# Nanobody mutants against a Tissierellia cobalt chelatase

Target, cobalt chelatase from Tissierellia: MKGITVCFFGTTHMDTYNACIKPIFDYVKNEYGKEYEVEMAFTSRIIKKRLKDRGVMDVKNEKEALDHFKSLGIDEPIVFSTHLLEGLEYEKILSLKEFYPGLRVSKPLFADKDAINEFTKKAIFPEDECTVWMGHGTSHKVDDVYDYCDECFKKNGGENVFVATVEGRRSLETILPELEKFKDKKITLRPMMLVSGDHAKNDMAGDEPDSWKSILTQKGFKVEAVLKGLGEFDFAREMFYDRLKEVL

Starting nanobody (numbered sequentially, like the target): QVQLQESGGGLVQAGGSLRLSCAASGTLSKYHEMGWYRQAPGKEREFVAAIRRGGSTIYADSVKGRFTISRDNAKNTVYLQMNSLKPEDTAVYYCAVEKVDSWSESEKEYWGQGTQVTVSS

Co-folded model of the target and the binder:
Amino acid sequence: MKGITVCFFGTTHMDTYNACIKPIFDYVKNEYGKEYEVEMAFTSRIIKKRLKDRGVMDVKNEKEALDHFKSLGIDEPIVFSTHLLEGLEYEKILSLKEFYPGLRVSKPLFADKDAINEFTKKAIFPEDECTVWMGHGTSHKVDDVYDYCDECFKKNGGENVFVATVEGRRSLETILPELEKFKDKKITLRPMMLVSGDHAKNDMAGDEPDSWKSILTQKGFKVEAVLKGLGEFDFAREMFYDRLKEVL
Amino acid sequence: QVQLQESGGGLVQAGGSLRLSCAASGTLSKYHEMGWYRQAPGKEREFVAAIRRGGSTIYADSVKGRFTISRDNAKNTVYLQMNSLKPEDTAVYYCAVEKVDSWSESEKEYWGQGTQVTVSS
Repeated sequence: MKGITVCFFGTTHMDTYNACIKPIFDYVKNEYGKEYEVEMAFTSRIIKKRLKDRGVMDVKNEKEALDHFKSLGIDEPIVFSTHLLEGLEYEKILSLKEFYPGLRVSKPLFADKDAINEFTKKAIFPEDECTVWMGHGTSHKVDDVYDYCDECFKKNGGENVFVATVEGRRSLETILPELEKFKDKKITLRPMMLVSGDHAKNDMAGDEPDSWKSILTQKGFKVEAVLKGLGEFDFAREMFYDRLKEVL
Repeated sequence: QVQLQESGGGLVQAGGSLRLSCAASGTLSKYHEMGWYRQAPGKEREFVAAIRRGGSTIYADSVKGRFTISRDNAKNTVYLQMNSLKPEDTAVYYCAVEKVDSWSESEKEYWGQGTQVTVSS
């Protein structure tokens, strides 16, 4: 018996759960469910607690999912990580290899430069607009990936494509001087996140003065926010599935 | 750092009303959800209501139709209007703020100290 736990950070927003998380889980279950026991896990303890407290879902965390596989006699379990970066949440999953012999863990989407290059080739949009990807950002050293994503967009012909983060070093302020070159074009804001959750709905697209949409509009840009998580793009889903295939 | 100050608790007769307030302050400008929880003696803390920054609301079944959560963005304050109070609503009511999305480093909960609500029969 084989097993795959499909691990997401999670969300309390059911619209983006249904658009981004459920389709990925359903694909894995439909494609591999004859050979593998397939389970969902959320790595966020707070999101898990909130969903349970509110009677919405009682989803396992990654340890609980692996313990369940052990109880079924599964001794070579797979964790399919849907995280973007090799950050703190991913490191928590990797640490489980000490306690679950035979555990294999897929790499995150942006685990290497080849994957970043592939993403930036596929995520380029028409030159008659300017795309700004909003990443989460982090104090972890992997925050450098966002700088490399921006560089790769430019290398791959995306002079009209930018990356910035809510909480990382590469802030919206750091790209504002370069955005001035695109004052005559529409700025399209997009979340560089699996789901279109609170950051996308509020920090990117909200009506408050400190949202990216509000800041750029106040500076004279024409702005549209697109609440479409990476989990809604066919090419991004395929890149996630390729990460799973690497450990099957 | 987020600082939360609850007020508005007290003693009230069954069938009465109270309005709880929770003012949020501090350096954290990016909270995604504010809510109310309660804990009666000898019981686990339970969810009451939440309001997201975008205005959508969520209620526990036990309070639907009786409690209304709202927020005042100008005052950075969340309110819980509690009507048709019952003795089983007696609890310490806690205000909570969370910042949880796609990255766990910023996964934080901030809780107030609580305000007592006592509903006499």

All structures and effects on binding were computed, not measured.

## S102A+E105L

In the binder's CDR3, S102 grazed target F9 and H136, and E105 lay against target L88. The mutant was predicted to impair binding. A102 packed on F9, and L105 spread across target L88, E89 and K92. The added contacts did not explain the decline, and neither swap was kept.

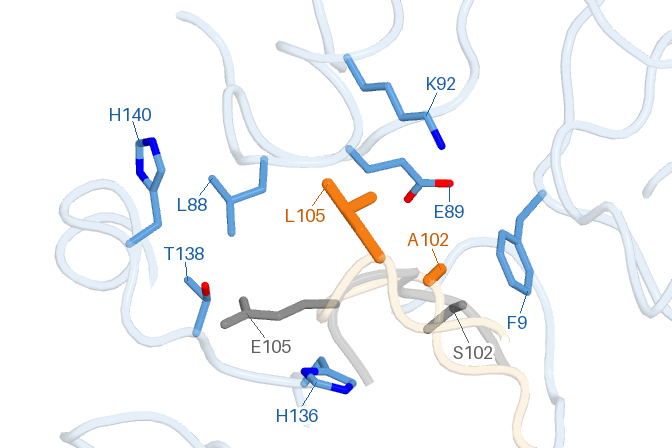
S102A+E105L near target F9, L88, E89 and K92, with old side chains gray, new ones orange and target residues blue. In every panel, a dashed line is a polar contact in that particular model; only those that persist from model to model count as bonds in the text.

## R52Y+E109K

CDR2 residue R52 hydrogen-bonded to target T12 and touched H13, while CDR3 residue E109 formed salt bridges with target K49 and R50. Together the swaps were predicted to destabilize the complex severely. No reliable binding mode emerged. Lysine facing a basic patch probably caused repulsion, though the tyrosine may also have contributed.

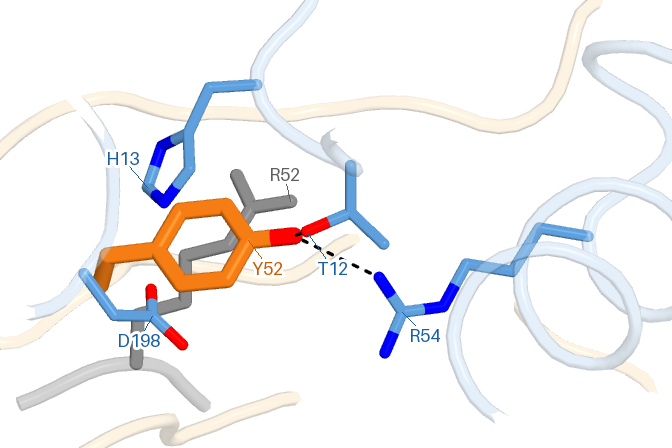
R52Y beside target T12, H13, R54 and D198.

## S102F+S104Y

Binder S102 lightly contacted target F9 and H136, and S104, also in CDR3, hydrogen-bonded to target E89. This pair was predicted to be very harmful. F102 rested on H136, and Y104 touched E89 without the hydrogen bond. Two rings may have been too bulky for this stretch of loop.

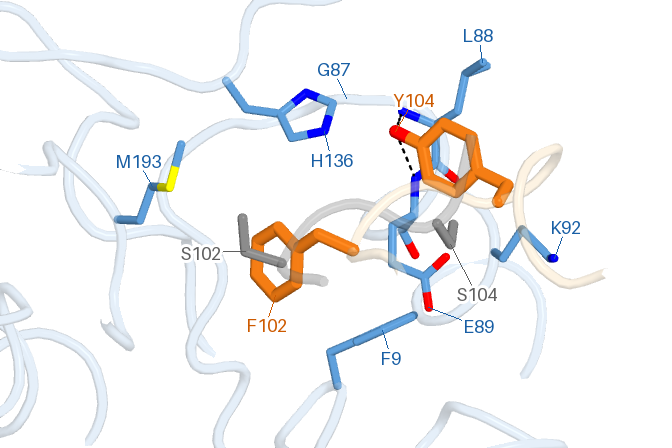
S102F+S104Y among target F9, E89, H136 and their neighbors.

## S104A

This swap removed the hydroxyl through which binder S104 bonded to target E89. Binding was predicted to be impaired. A104 still touched E89, and framework Y37 gained contact with target D53. Since alanine adds no bulk, the missing hydrogen bond was the likely cost.

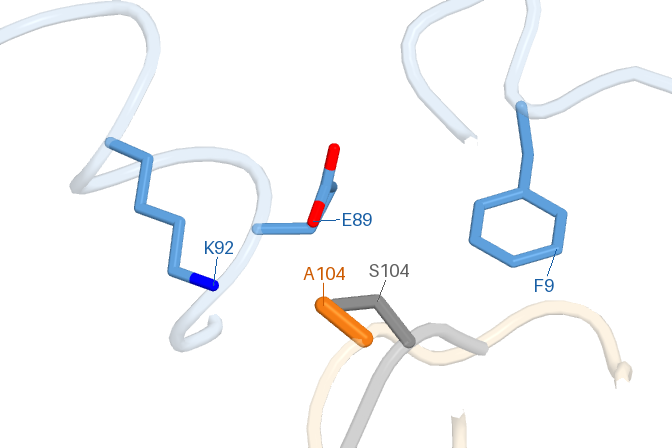
S104A with target F9, E89 and K92.

## D101T

In the parent's CDR3, D101 lay against target H199. Threonine was predicted to destabilize the complex. It only brushed target H136 and H199, while binder E105 came near the like-charged target E167. Looser contact and this repulsion may both have mattered.

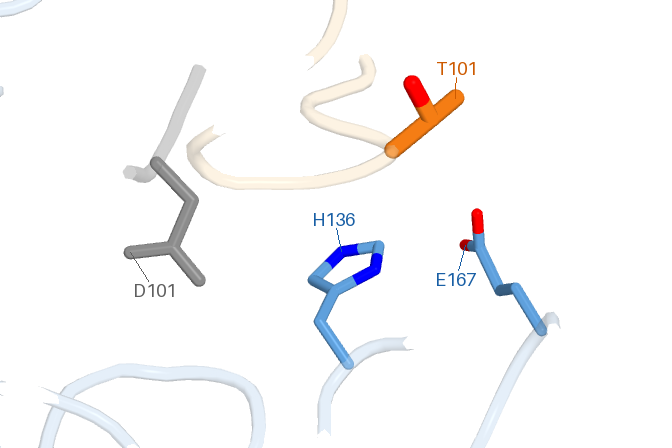
D101T near target H136 and E167, with the old binder overlaid on the new pose.

## E107L

CDR3 residue E107 hydrogen-bonded to target S44 and the backbone of I46, and also touched F9. The swap was predicted to impair binding greatly. L107 packed on target F9, I46 and I47, but the binder shifted and its W103 left target H136 and T138. Hydrophobic contact apparently could not replace the carboxylate's anchoring bonds.

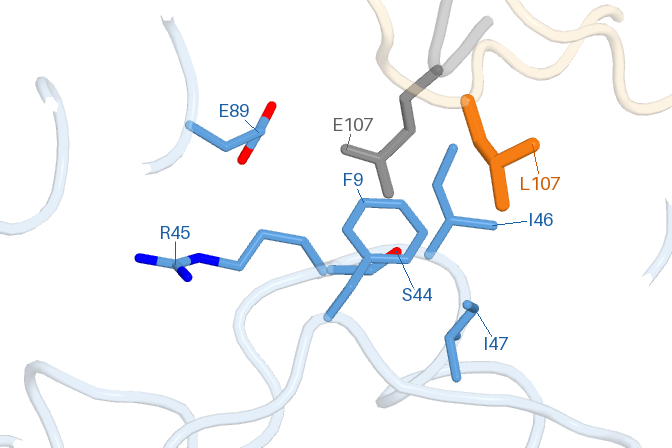
E107L beside target F9, S44, R45, I46 and I47.

## K99N+D101L

Within CDR3, K99 barely reached target E167, and D101 rested on target H199. The mutant was predicted to be strongly destabilizing. Its placement on the target was too uncertain to interpret. Losing D101 may have hurt, as with D101T, but the two swaps could not be separated.

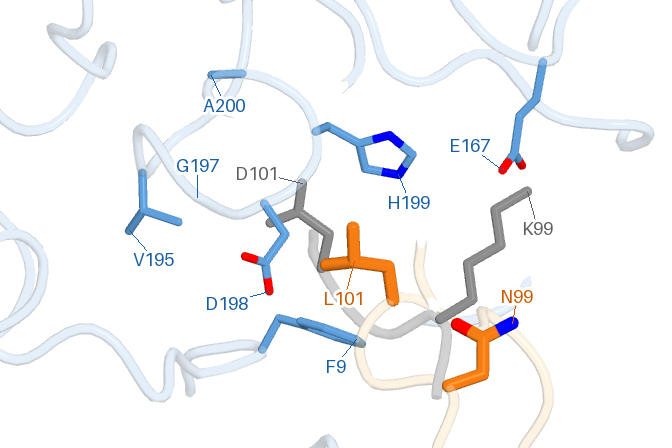
K99N+D101L near target E167, D198 and H199.

## S104M

Methionine replaced binder S104, the hydrogen-bond partner of target E89. The change was predicted to be very harmful. M104 found no lasting contact with the target. Alongside the alanine and tyrosine mutants, this suggested that the position suited a small polar side chain.

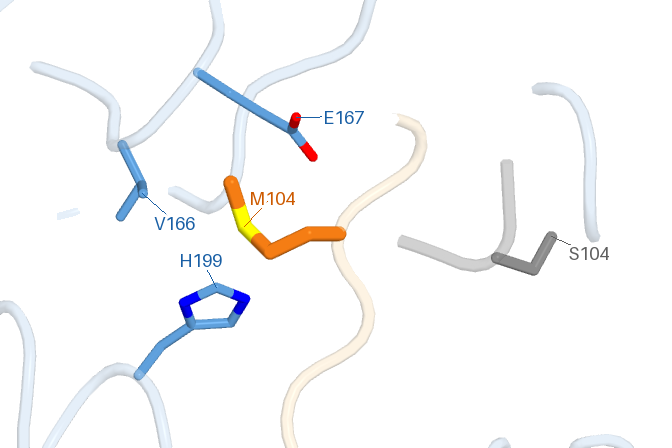
S104M with target V166, E167 and H199, the old binder superimposed on the new pose.

## G54R+S102P

Binder G54, in CDR2, skimmed target N202, and S102 skimmed target F9 and H136. The combination was predicted to destabilize the complex. The new arginine bonded to the backbone of target K201 and P102 packed on F9, but binder K30 lost its salt bridge to target D210 and W103 left target T138. Those losses perhaps outweighed the gains, and the parent remained the starting design.

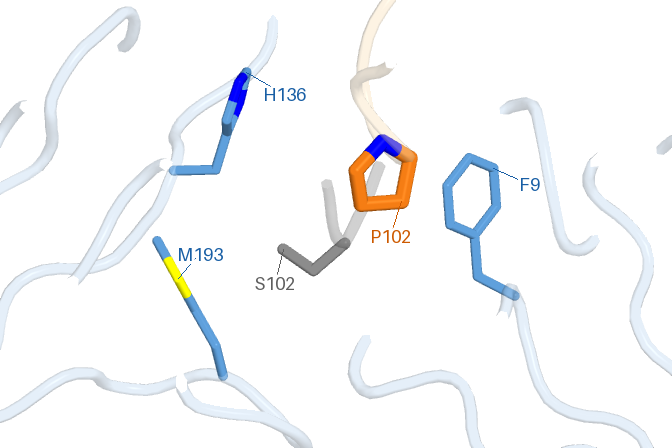
S102P beside target F9, H136 and M193.

## Y31F

Y31, in the binder's CDR1, had no persistent contact with the target. Removing its hydroxyl was predicted to improve binding. F31 made no steady contact either, but binder H32 gained a hydrogen bond and R53 a salt bridge to target D198, and the G54 backbone bonded to target N202. The benefit seemed indirect, perhaps from a resettling of CDR1 and CDR2. This mutant became the parent.

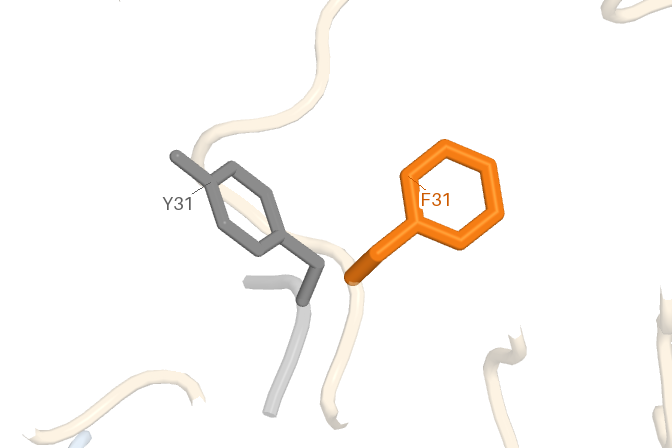
Y31F, with no target residue close enough to be drawn.

## R52K

In the new parent, R52 hydrogen-bonded to target T12 and H13, close to the like-charged target R54. Lysine was predicted to be harmful. K52 kept a bond to T12 but lost those to the T12 backbone and H13, and the recently gained links from binder R53 and G54 disappeared. In this pose, arginine's broader hydrogen bonding probably steadied CDR2. The swap was dropped.

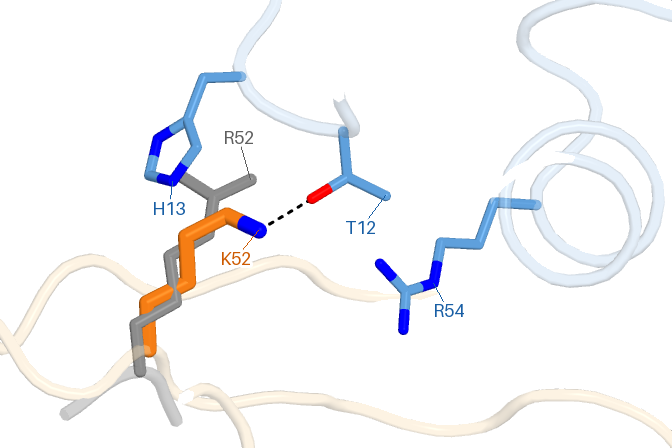
R52K with target T12, H13 and R54.

## S102T

Binder S102 now packed on target F9. Threonine was predicted to be harmless, with no clear benefit. T102 touched target V195 instead, and binder W103 picked up target G87 and T138. The extra methyl group seemed to trade one contact for another, and the parent stayed unchanged.

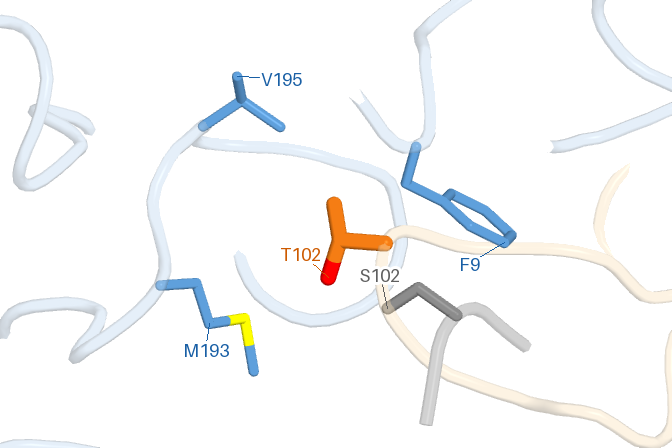
S102T near target F9, M193 and V195.

## E109Q

Binder E109 lay on target I46 and formed a salt bridge with target R50. Neutralizing it was predicted to impair binding. Q109 only grazed I46, and binder Y37 lost its hold on R50, although binder E33 paired with that arginine instead. Because glutamine is similar in size, the negative charge was probably what counted, so E109 stayed.

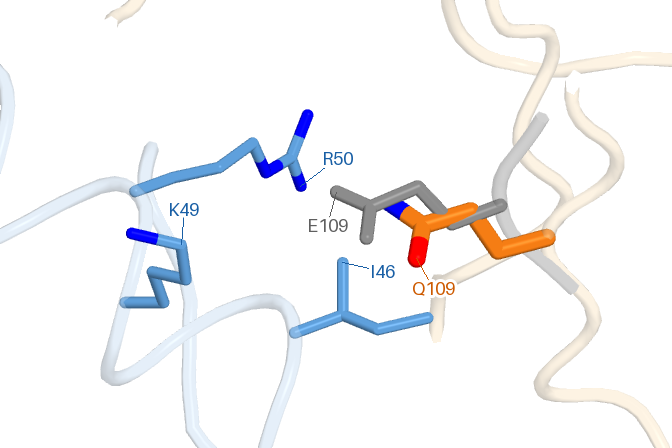
E109Q facing target I46, K49 and R50.

## R52K+K99E

Binder R52 bonded to target T12 and H13, whereas K99 in CDR3 had no stable partner on the target. The mutant was predicted to stabilize the complex greatly. The binder shifted: K52 bonded to H13, E99 just reached target I46, and F31 settled on target D198, H199 and N202. Binder H32 let go of D198, and Y37 lost its bond to target R50.

Since R52K alone had been unfavorable, K99E evidently made the difference, though it was never tried with R52 intact. Its slight contact explained little, but the charge reversal may have favored the new pose near the target's basic helix. Both swaps were kept.

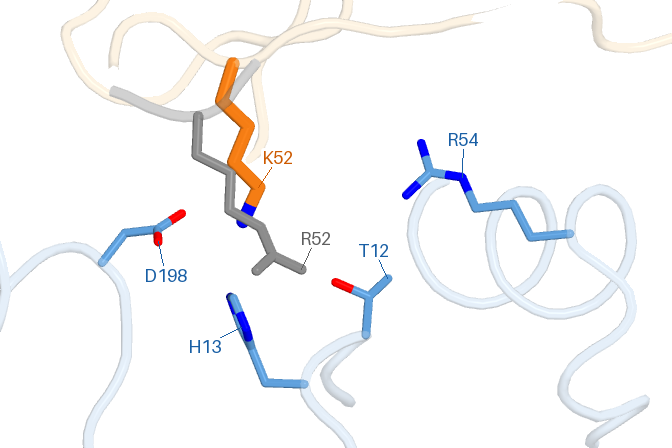
R52K in the double mutant, with target T12, H13, R54 and D198.

## What the predictions favored

The best design, Y31F+R52K+K99E, had a confidently modelled interface and was predicted to bind far better than the start.

Its sequence: QVQLQESGGGLVQAGGSLRLSCAASGTLSKFHEMGWYRQAPGKEREFVAAIKRGGSTIYADSVKGRFTISRDNAKNTVYLQMNSLKPEDTAVYYCAVEEVDSWSESEKEYWGQGTQVTVSS

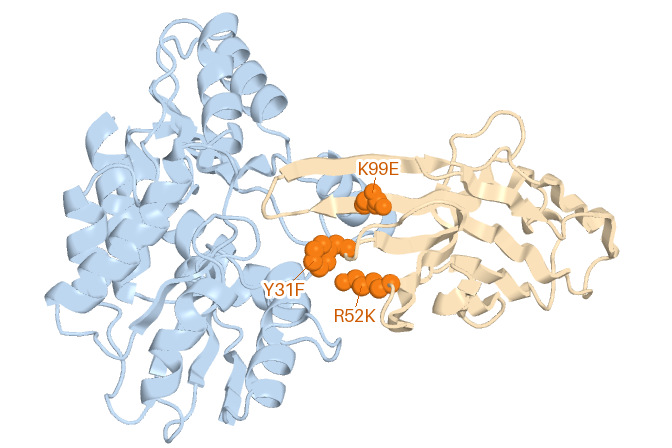
The final complex, with the target pale blue, the binder pale orange and side chains that differ from the start as orange spheres.

The predictions favored acidic binder residues opposite the target's basic helix, where E33, E98 and E109 paired with target K49, R50 and R54. They also favored a hydrogen-bond acceptor at binder 107, facing target S44 and the backbone of R45 and I46. Elsewhere, binder K30 paired with target D203 and D210, and binder K52, D101 and E105 bonded to target H13, H199 and H83, respectively.

Nonpolar and aromatic side chains supplied the packing. Binder W103 sat among target M134, H136, V166, M193 and H199, V100 covered target F9, I46 and I47, and F31 lay against the helix bearing target D198 and N202. W103 and V100 were never varied, so their importance was inferred from contacts alone.

The predictions argued against removing the charge at binder 109, making 107 hydrophobic, or replacing D101 or S104, although S104 was tested only before the final shift in pose. Position 102 tolerated a small polar residue, and lysine at 52 was favorable only alongside E99.